# Mutations in a minibinder directed at a HAD family hydrolase

A binder for this site had to cover greasy and aromatic side chains while accommodating the charged groups and exposed backbone among them. The site, on a HAD family hydrolase from a Chloroflexota bacterium, consisted mostly of loops, and the starting design was a helical minibinder of 77 residues. All structures and binding outcomes described here were computed, and none was measured.

Target sequence: MNVFFDVDYTILAMDGSLRPRTHEVFQEIKDRGHDLYIWSGVGLRHAEVRQHKLEPYVSDIFVKPLGKFETALTTLRIPVTPDFVIDDYPEIVYAFGGFAVKAYYLPNLLDRELDKVLQAILDFAAEGHSSDPGYCAKHNPS

Starting binder sequence: MTRARRQALEALEIFAANPARLGRRAGAFARQHRRVRAGRVPESELPELLEALLSVGFSVFRNDPELYRRLEEIRAQ

The predicted pose of the binder on its target:
């Protein structure tokens, strides 16, 4: 699967510190044979990926669409279709399917939201859905 | 407008007026400003968002007594 993570308030707090469990969860996603991508509405986040030593997990980095999701991948020239999106902004999660995380504004060493994300990815890969309240099925445009 | 939402917007407006002090984070704060203005941040998240904004603001503007004092006034509302 093509797994897409937002940056701010999804894996980074407001002060730029990394959400707990990011390395471990990214490693598990990759070990399960999924491709992992980073995108952000504020631009290409290569510096943050490098700062937190996330390069081994990341297949590519894109600018994230902020709306008009049906045509956004073509407009932004993103050659990879998201299969599962992780974001604190629920509208993009509804558009592609994935997990709407609790926003990570303040550093919290006890935060385990990304463990819930990992389990939802595993459930979705095996069964096509998850029972976690954060899981959102892709909205069908019909 | 709730008190927490108004306080968050006031802090974000200080950030928007001082982008050079924020460095690479300026874009993320500008995006957050637009989201709060548009009502796209749930009210239940605004107290935590405000606490995070003030923490960053006190750090970034530590040596700017006027902006530091404005952030204190925002907190005290």
């Amino acid at each position: 699967m093509n797994v897409f993570f937002d940056v701010d308030y999804t894996i980074l707090a407001m002060d730029g510190s990394l959400r707990p469990r990011t390395h471990e969860v990214f490693q598990e996603i990759k070990d399960r044979g999924h491709d992992l991508y980073i995108w952000s509405g504020v631009g290409l986040r290569h510096a943050e990926v490098r700062q937190h030593k996330l390069e081994p997990y990341v297949s590519d980095i894109f600018v994230k669409p902020l709306g008009k999701f049906e045509t956004a991948l073509t407009t932004l020239r993103i050659p990879v279709t998201p299969d599962f999106v992780i974001d604190d902004y629920p509208e993009i999660v509804y558009a592609f399917g994935g997990f709407a995380v609790k926003a990570y504004y303040l550093p919290n060493l006890l935060d385990r939201e990304l463990d819930k994300v990992l389990q939802a990815i595993l459930d979705f890969a095996a069964e096509g859905h998850s029972s976690d309240p954060g899981y959102c099925a892709k909205h069908n445009p019909s | 407008m709730t008190r927490a939402r108004r306080q968050a917007l006031e802090a974000l407006e200080i950030f928007a007026a001082n982008p050079a002090r924020l460095g690479r984070r300026a874009g993320a704060f500008a995006r957050q400003h637009r989201r709060v203005r548009a009502g796209r941040v749930p009210e239940s998240e605004l107290p935590e968002l405000l606490e995070a904004l003030l923490s960053v603001g006190f750090s970034v503007f530590r040596n700017d007594p006027e902006l530091y004092r404005r952030l204190e006034e925002i907190r005290a509302q």

Each trial was built on and compared with the reference, meaning the best design up to that point. Mutations always refer to the binder.

## Trial 1: E48R/A52R

Two positions in helix 3 were changed to arginine. Binder E48 had packed against target Y105 and L106, and binder A52 against those residues and M14. According to the prediction, the pair made the binder far worse at holding the target. No reliable bound arrangement emerged. Long cationic side chains may have suited this largely nonpolar patch poorly, although the trial could not separate their effects.

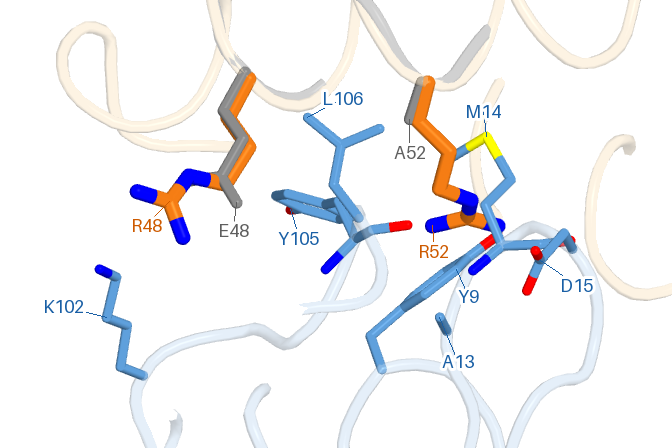
E48R/A52R overlaid on the earlier design's pose near target M14, Y105 and L106, with old side chains in gray, new ones in orange and target residues in blue. These views use one predicted model apiece and draw its polar contacts as dashes; only those that persist from model to model count as bonds in the text.

## Trial 2: L53A

L53A shortened a helix 3 side chain that had rested on target M14. The predicted affinity conferred by L53A far exceeded that of the reference, and the variant took its place. The alanine only grazed M14. Binder E48 gained a hydrogen bond to the backbone of target L106, while binder R35 and R40 ceased to pack on target Y89. Removing bulk may have let helix 3 settle more comfortably against the target.

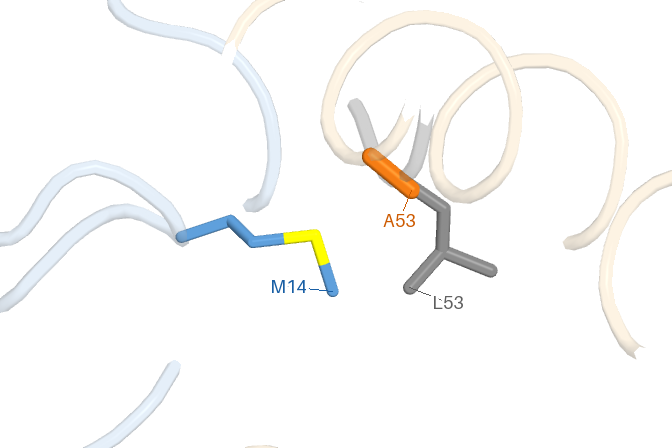
L53A beside target M14.

## Trial 3: R35I

R35 in helix 2, which had only lightly touched target D88 and Y89, was replaced by isoleucine. The mutation was predicted to compromise affinity severely. I35 made no lasting contact, and the losses spread: binder R31 left target V42, binder Q32 lost its hydrogen bond to target Y105, and binder E48 lost its bond to the target L106 backbone. The arginine had formed a salt bridge with D88 in the starting design, so its charge and reach probably mattered even where direct contact was slight.

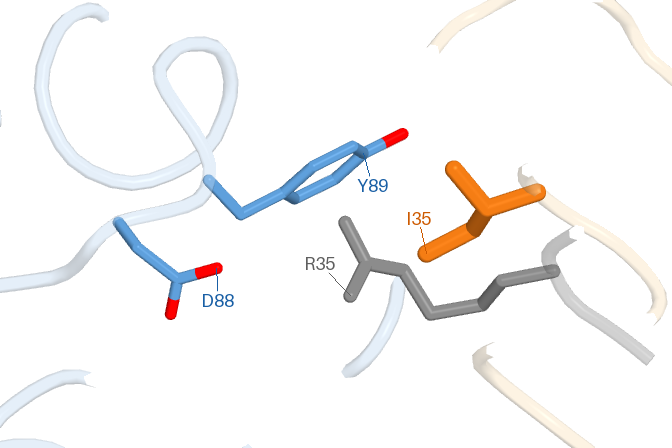
R35I with target D88 and Y89.

## Trial 4: A53F

A53F placed an aromatic ring where the helix 3 alanine had just reached target M14. In the prediction, this left the binder far less able to hold the target. The complex could not be modelled with confidence. Methionine often packs well against aromatic rings, but the results with leucine and phenylalanine together suggested that this position had little room.

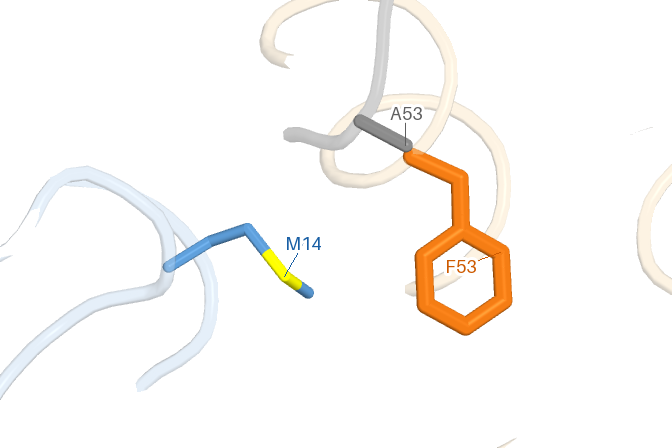
A53F next to target M14.

## Trial 5: V56L

V56 in helix 3, which had packed on target M14 and D15, was lengthened to leucine. The computed affinity of the variant trailed that of the reference. L56 retained the contact with D15 but not with M14, and binder R31 lost its packing on target V42. The more compact valine apparently fitted better beside the methionine.

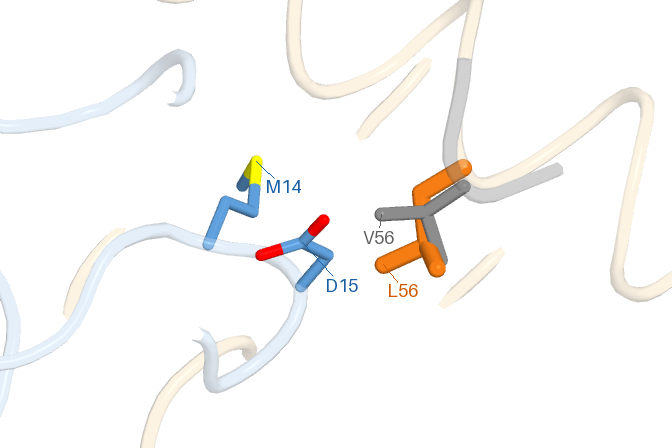
V56L with target M14 and D15.

## Trial 6: R24Y

R24, in the loop before helix 2, was changed to tyrosine. It had packed on target A47 and formed a salt bridge with target E48. The mutation reduced predicted affinity. Y24 lay against the target glutamate, but both the ion pair and the A47 contact were gone. A neutral ring was probably a poor substitute for a flexible cation beside this acid.

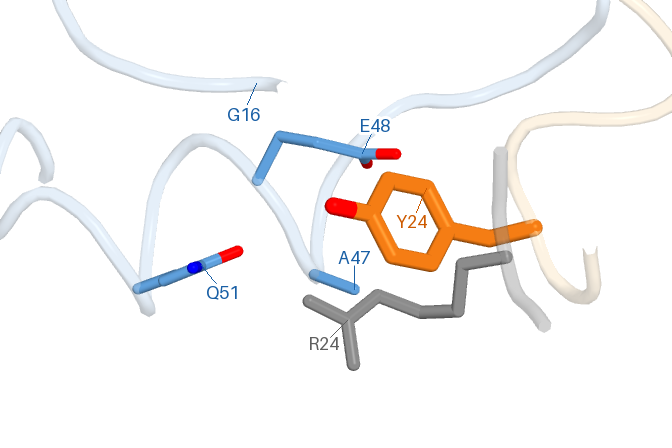
R24Y with target A47, E48 and Q51.

## Trial 7: R35L/E48L

Leucine replaced both R35 in helix 2 and E48 in helix 3. The arginine had brushed target D88 and Y89; the glutamate had packed on target Y105 and L106 and hydrogen-bonded to the L106 backbone. The double mutant was predicted to hold the target far less well. L35 only grazed Y89, and L48 kept just the packing on L106. New packing of binder A28 on target D8 and binder R40 on target Y89 did not compensate. Lost polar interactions were a plausible cause, but neither mutation could be singled out.

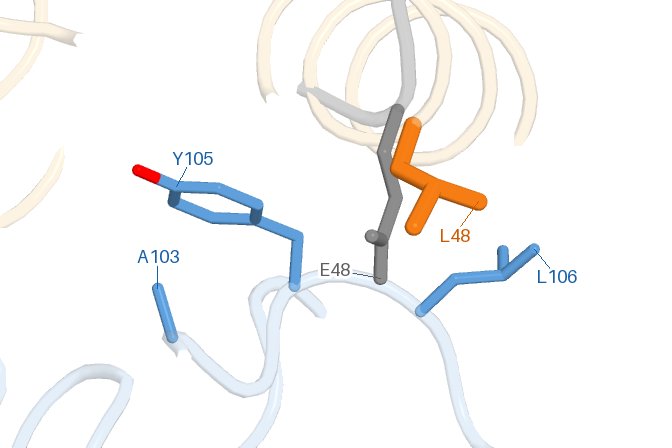
E48L with target A103, Y105 and L106.

## Trial 8: R25V

R25 in helix 2, which had hydrogen-bonded to the backbone of target D15, was changed to valine. The affinity computed for R25V fell far below that of the reference. No dependable pose was found. Valine has no side-chain donor for a backbone carbonyl and favors helices less than arginine does, and either property could have contributed.

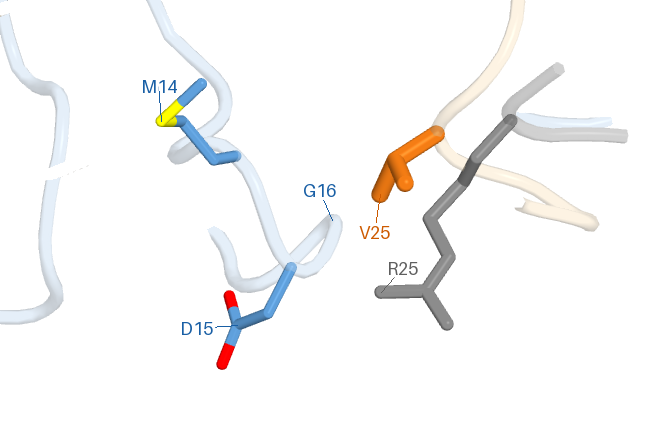
R25V beside target M14, D15 and G16.

## Trial 9: R24K/R25F

Loop residue R24 became lysine, and R25 in helix 2 became phenylalanine. The former had contacted target A47 and paired with target E48, while the latter had bonded to the target D15 backbone. Together the mutations sharply compromised predicted affinity. The binder's placement became uncertain. Lysine preserved the charge whereas phenylalanine removed a hydrogen-bond donor, which made position 25 the likelier cause, but neither change was tested alone.

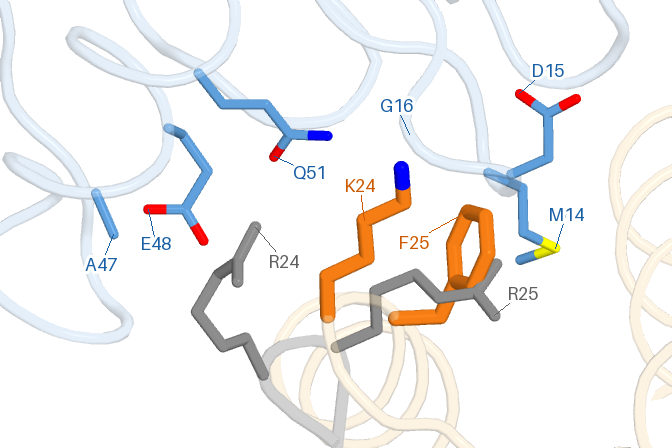
R24K/R25F overlaid on the earlier design's pose, with target M14, D15, G16, A47 and E48.

## Trial 10: A28F/R40L

A28 in helix 2 was enlarged to phenylalanine, and R40 in the following loop became leucine. The alanine had been in marginal contact with target D8, Y9 and V42, and the arginine with target Y89 and E91. According to the prediction, the binder became far worse at holding the target. The model offered no trustworthy complex. Crowding at position 28, loss of a cation near E91, or both might have been responsible.

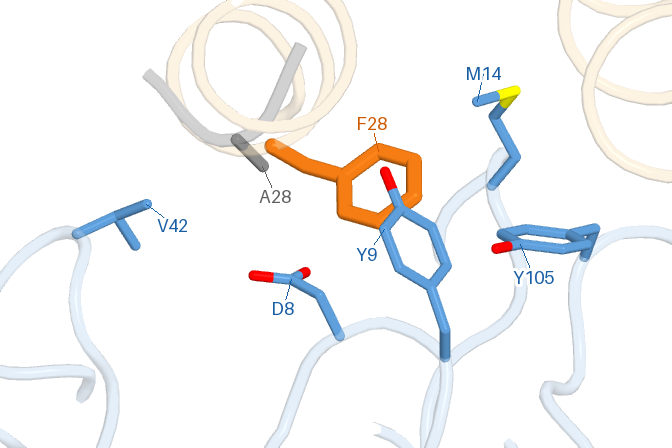
A28F overlaid on the earlier design's pose, with target D8, Y9 and V42.

## Trial 11: E48R

E48R alone reversed the charge of the helix 3 residue that had packed on target Y105 and L106 and bonded to the L106 backbone. Its predicted affinity trailed that of the reference by a wide margin. No convincing binding mode remained. Arginine cannot accept a hydrogen bond as a carboxylate can, which may explain the loss. This mutation could therefore have sufficed for the outcome of trial 1, leaving the effect of A52R unknown.

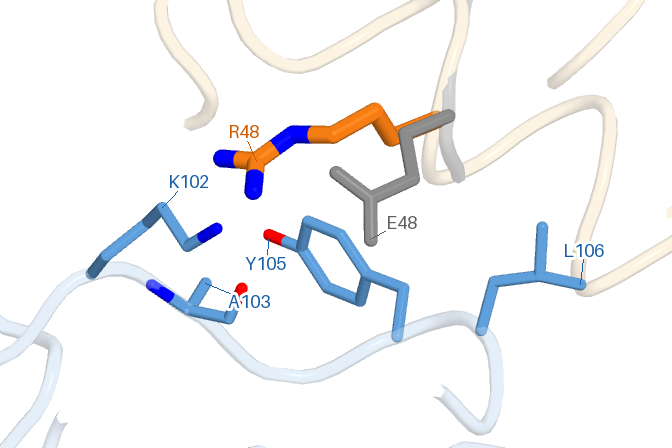
E48R overlaid on the earlier design's pose, with target K102, A103, Y105 and L106.

## Trial 12: E48W

Tryptophan was next substituted for the same binder glutamate, at its contact with target Y105 and L106. The mutation was predicted to weaken binding greatly. Despite its large surface, W48 made only glancing contact with either residue, and the backbone hydrogen bond was absent. Taken with the arginine and leucine variants, this suggested that the position needed the shape and polar tip of glutamate more than added hydrophobic area.

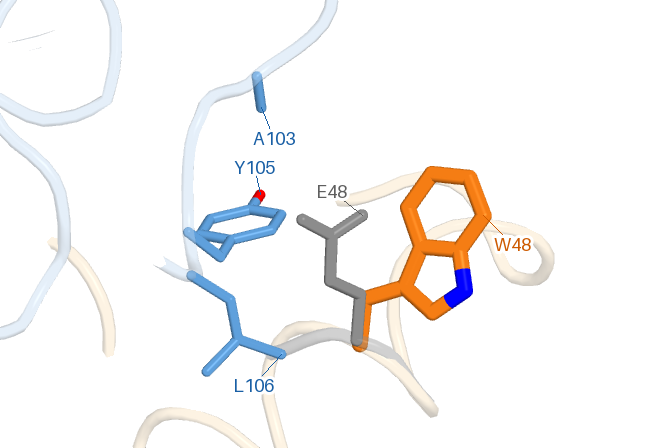
W48 and the glutamate it replaced, with target A103, Y105 and L106.

## Trial 13: L49A

L49A truncated a helix 3 leucine that had packed against both target M14 and Y105. The prediction showed a binder far poorer at holding the target. A bound position could not be assigned with confidence. The leucine probably filled nonpolar space between these target residues that a methyl group could not, so the benefit of trimming position 53 did not extend to its neighbor one turn away.

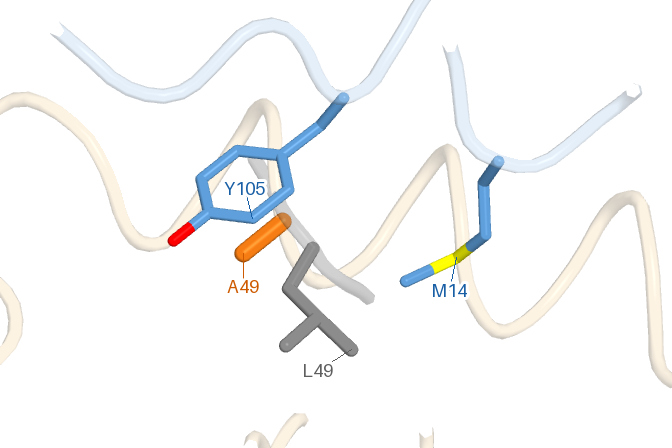
L49A with target M14 and Y105.

## Trial 14: E51R

E51R reversed the charge of a helix 3 residue that had packed on target L106. The predicted affinity it conferred exceeded that of the reference, and the mutation was carried forward alongside L53A. R51 touched L106 only lightly. Binder A53 now packed on target M14, whereas binder V56 no longer did. No new salt bridge appeared, and these small shifts did not explain the gain.

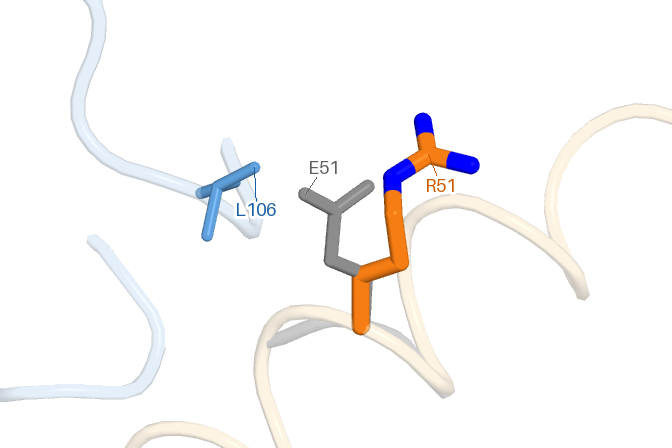
E51R beside target L106.

## Trial 15: T2S

T2, in the binder's N-terminal loop, had made no persistent contact with the target and was changed to serine. The mutation spared predicted affinity, leaving it about the same, and was not retained. S2 likewise stayed clear of the target, as expected for a conservative change outside the interface.

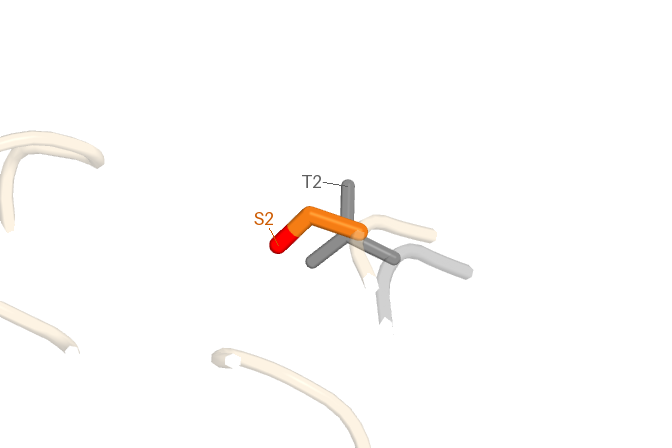
T2S, with no target residue near enough to be drawn.

## Trial 16: F29H/R31L

Two helix 2 residues were changed together. F29 had packed on target M14, and R31 had packed on target V42 while lying near the like charge of target K64. According to the prediction, F29H/R31L made the binder better at holding the target, and this variant became the reference. H29 preserved the M14 contact, and L31 packed on target G41. Binder V56 regained M14 as binder A53 lost it, and binder R24 lost its salt bridge to target E48. Relief of the repulsion from K64 was a plausible benefit, although neither mutation could be credited separately.

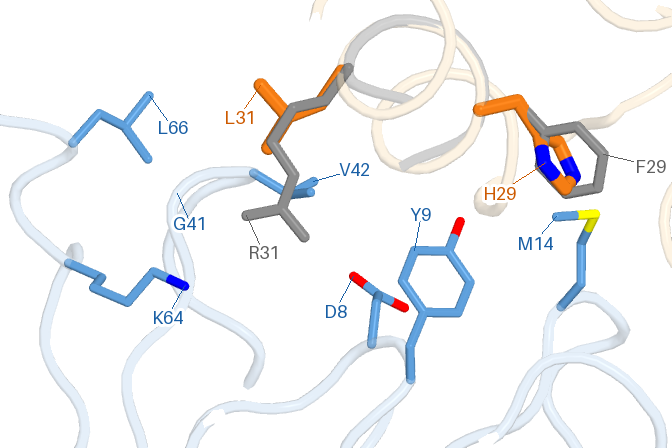
F29H/R31L with target M14, G41, V42 and K64.

## Trial 17: R35Y

In the new reference, R35 of helix 2 had formed a salt bridge with target D88; it was now replaced by tyrosine. The computed affinity of R35Y lay far below that of the reference. The variant had no well-supported pose. Like isoleucine and leucine before it, tyrosine lacked a positive charge, which strengthened the inference that D88 called for a cationic partner.

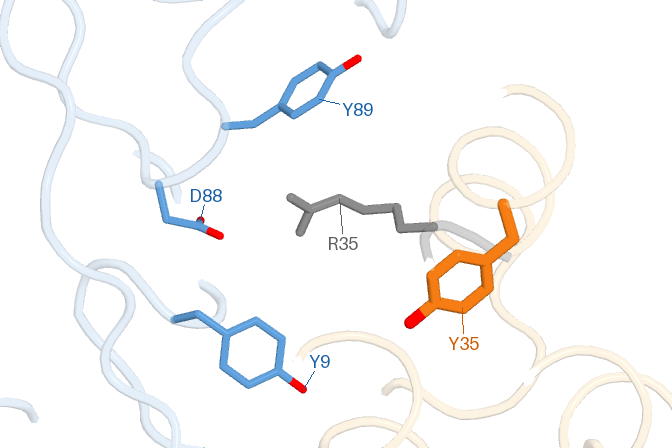
R35Y with target Y9, D88 and Y89.

## Trial 18: R25V

R25V was introduced into the current reference. Here the helix 2 arginine had paired with target D8, hydrogen-bonded to the backbone of target A13 and M14, and packed on target G16, although it lay near the like charge of target R45. The mutation compromised predicted affinity, less severely than in trial 8. V25 merely skimmed target M14, D15 and G16, and binder R24 lost target A47. Binder A28 gained packing on target D8 and a hydrogen bond from its own backbone to target Y9, while binder H29 bonded to the target M14 backbone. These contacts may have softened the loss of the arginine's polar network.

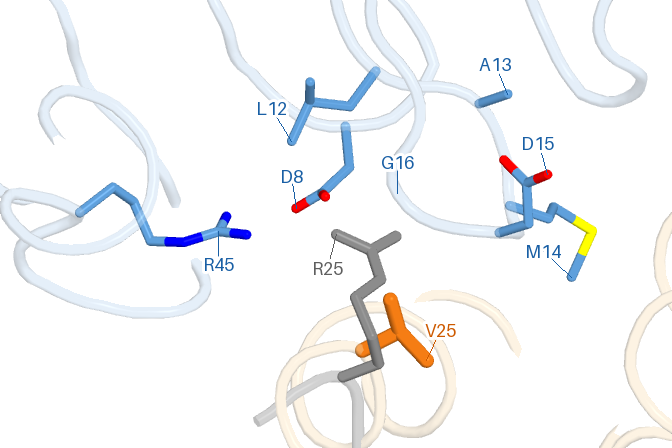
R25V with target D8, A13, M14, D15, G16 and R45.

## Trial 19: A52Y

A52 in helix 3, nestled against target M14, Y105 and L106, was enlarged to tyrosine. The binder was predicted to become far worse at holding the target. No credible complex was obtained. The alanine probably occupied a close-fitting space that could not admit a ring, a reading also compatible with the A52R-containing variant.

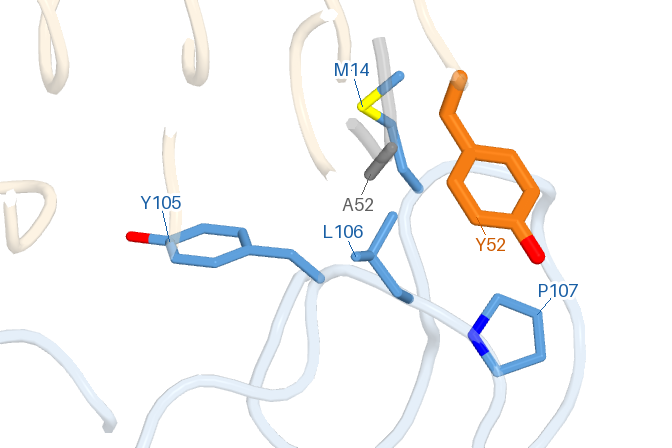
A52Y with target M14, Y105, L106 and P107.

## The final design

The best design overall was that of trial 16, carrying F29H/R31L/E51R/L53A. Its interface was modelled with confidence, and its predicted binding was far better than that of the starting design.

Final binder sequence: MTRARRQALEALEIFAANPARLGRRAGAHALQHRRVRAGRVPESELPELLRAALSVGFSVFRNDPELYRRLEEIRAQ

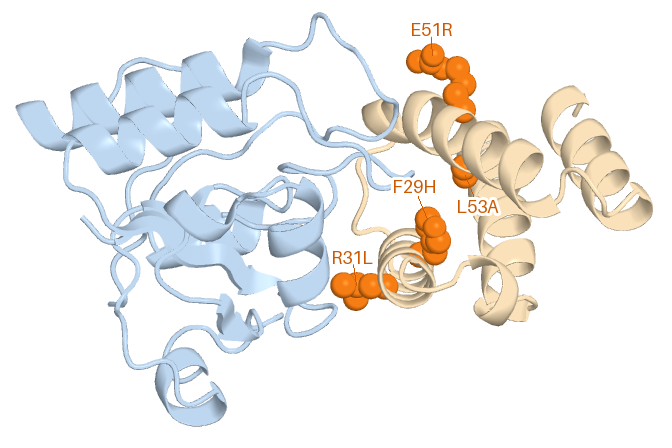
The final complex, with the target in pale blue, the binder in pale orange and side chains that differ from the start as orange spheres.

## What the target wanted from a binder

The predictions favored a closely fitted helix 3 over target M14, Y105 and L106, with leucine at binder position 49, alanine at 52 and 53, and valine at 56. Glutamate was preferred at binder position 48, even though its backbone hydrogen bond was absent from the final model, and arginine was preferred to glutamate at 51. Binder Q32 and E45 hydrogen-bonded to target Y105 but were never varied.

Around this patch, the predictions favored arginine at binder position 25, to engage target D8 and the nearby backbone, and at 35, to pair with target D88. Arginine also outperformed tyrosine at 24. Binder R40 contacted target Y89 and E91, but its contribution was not isolated. H29 and L31 were favored as a pair, which kept a ring on target M14 and removed a cation near target K64.

The changes to avoid, according to the predictions, were added bulk at binder positions 52, 53 and 56, truncation of L49, the tested replacements of binder E48, and uncharged substitutes for R24, R25 or R35.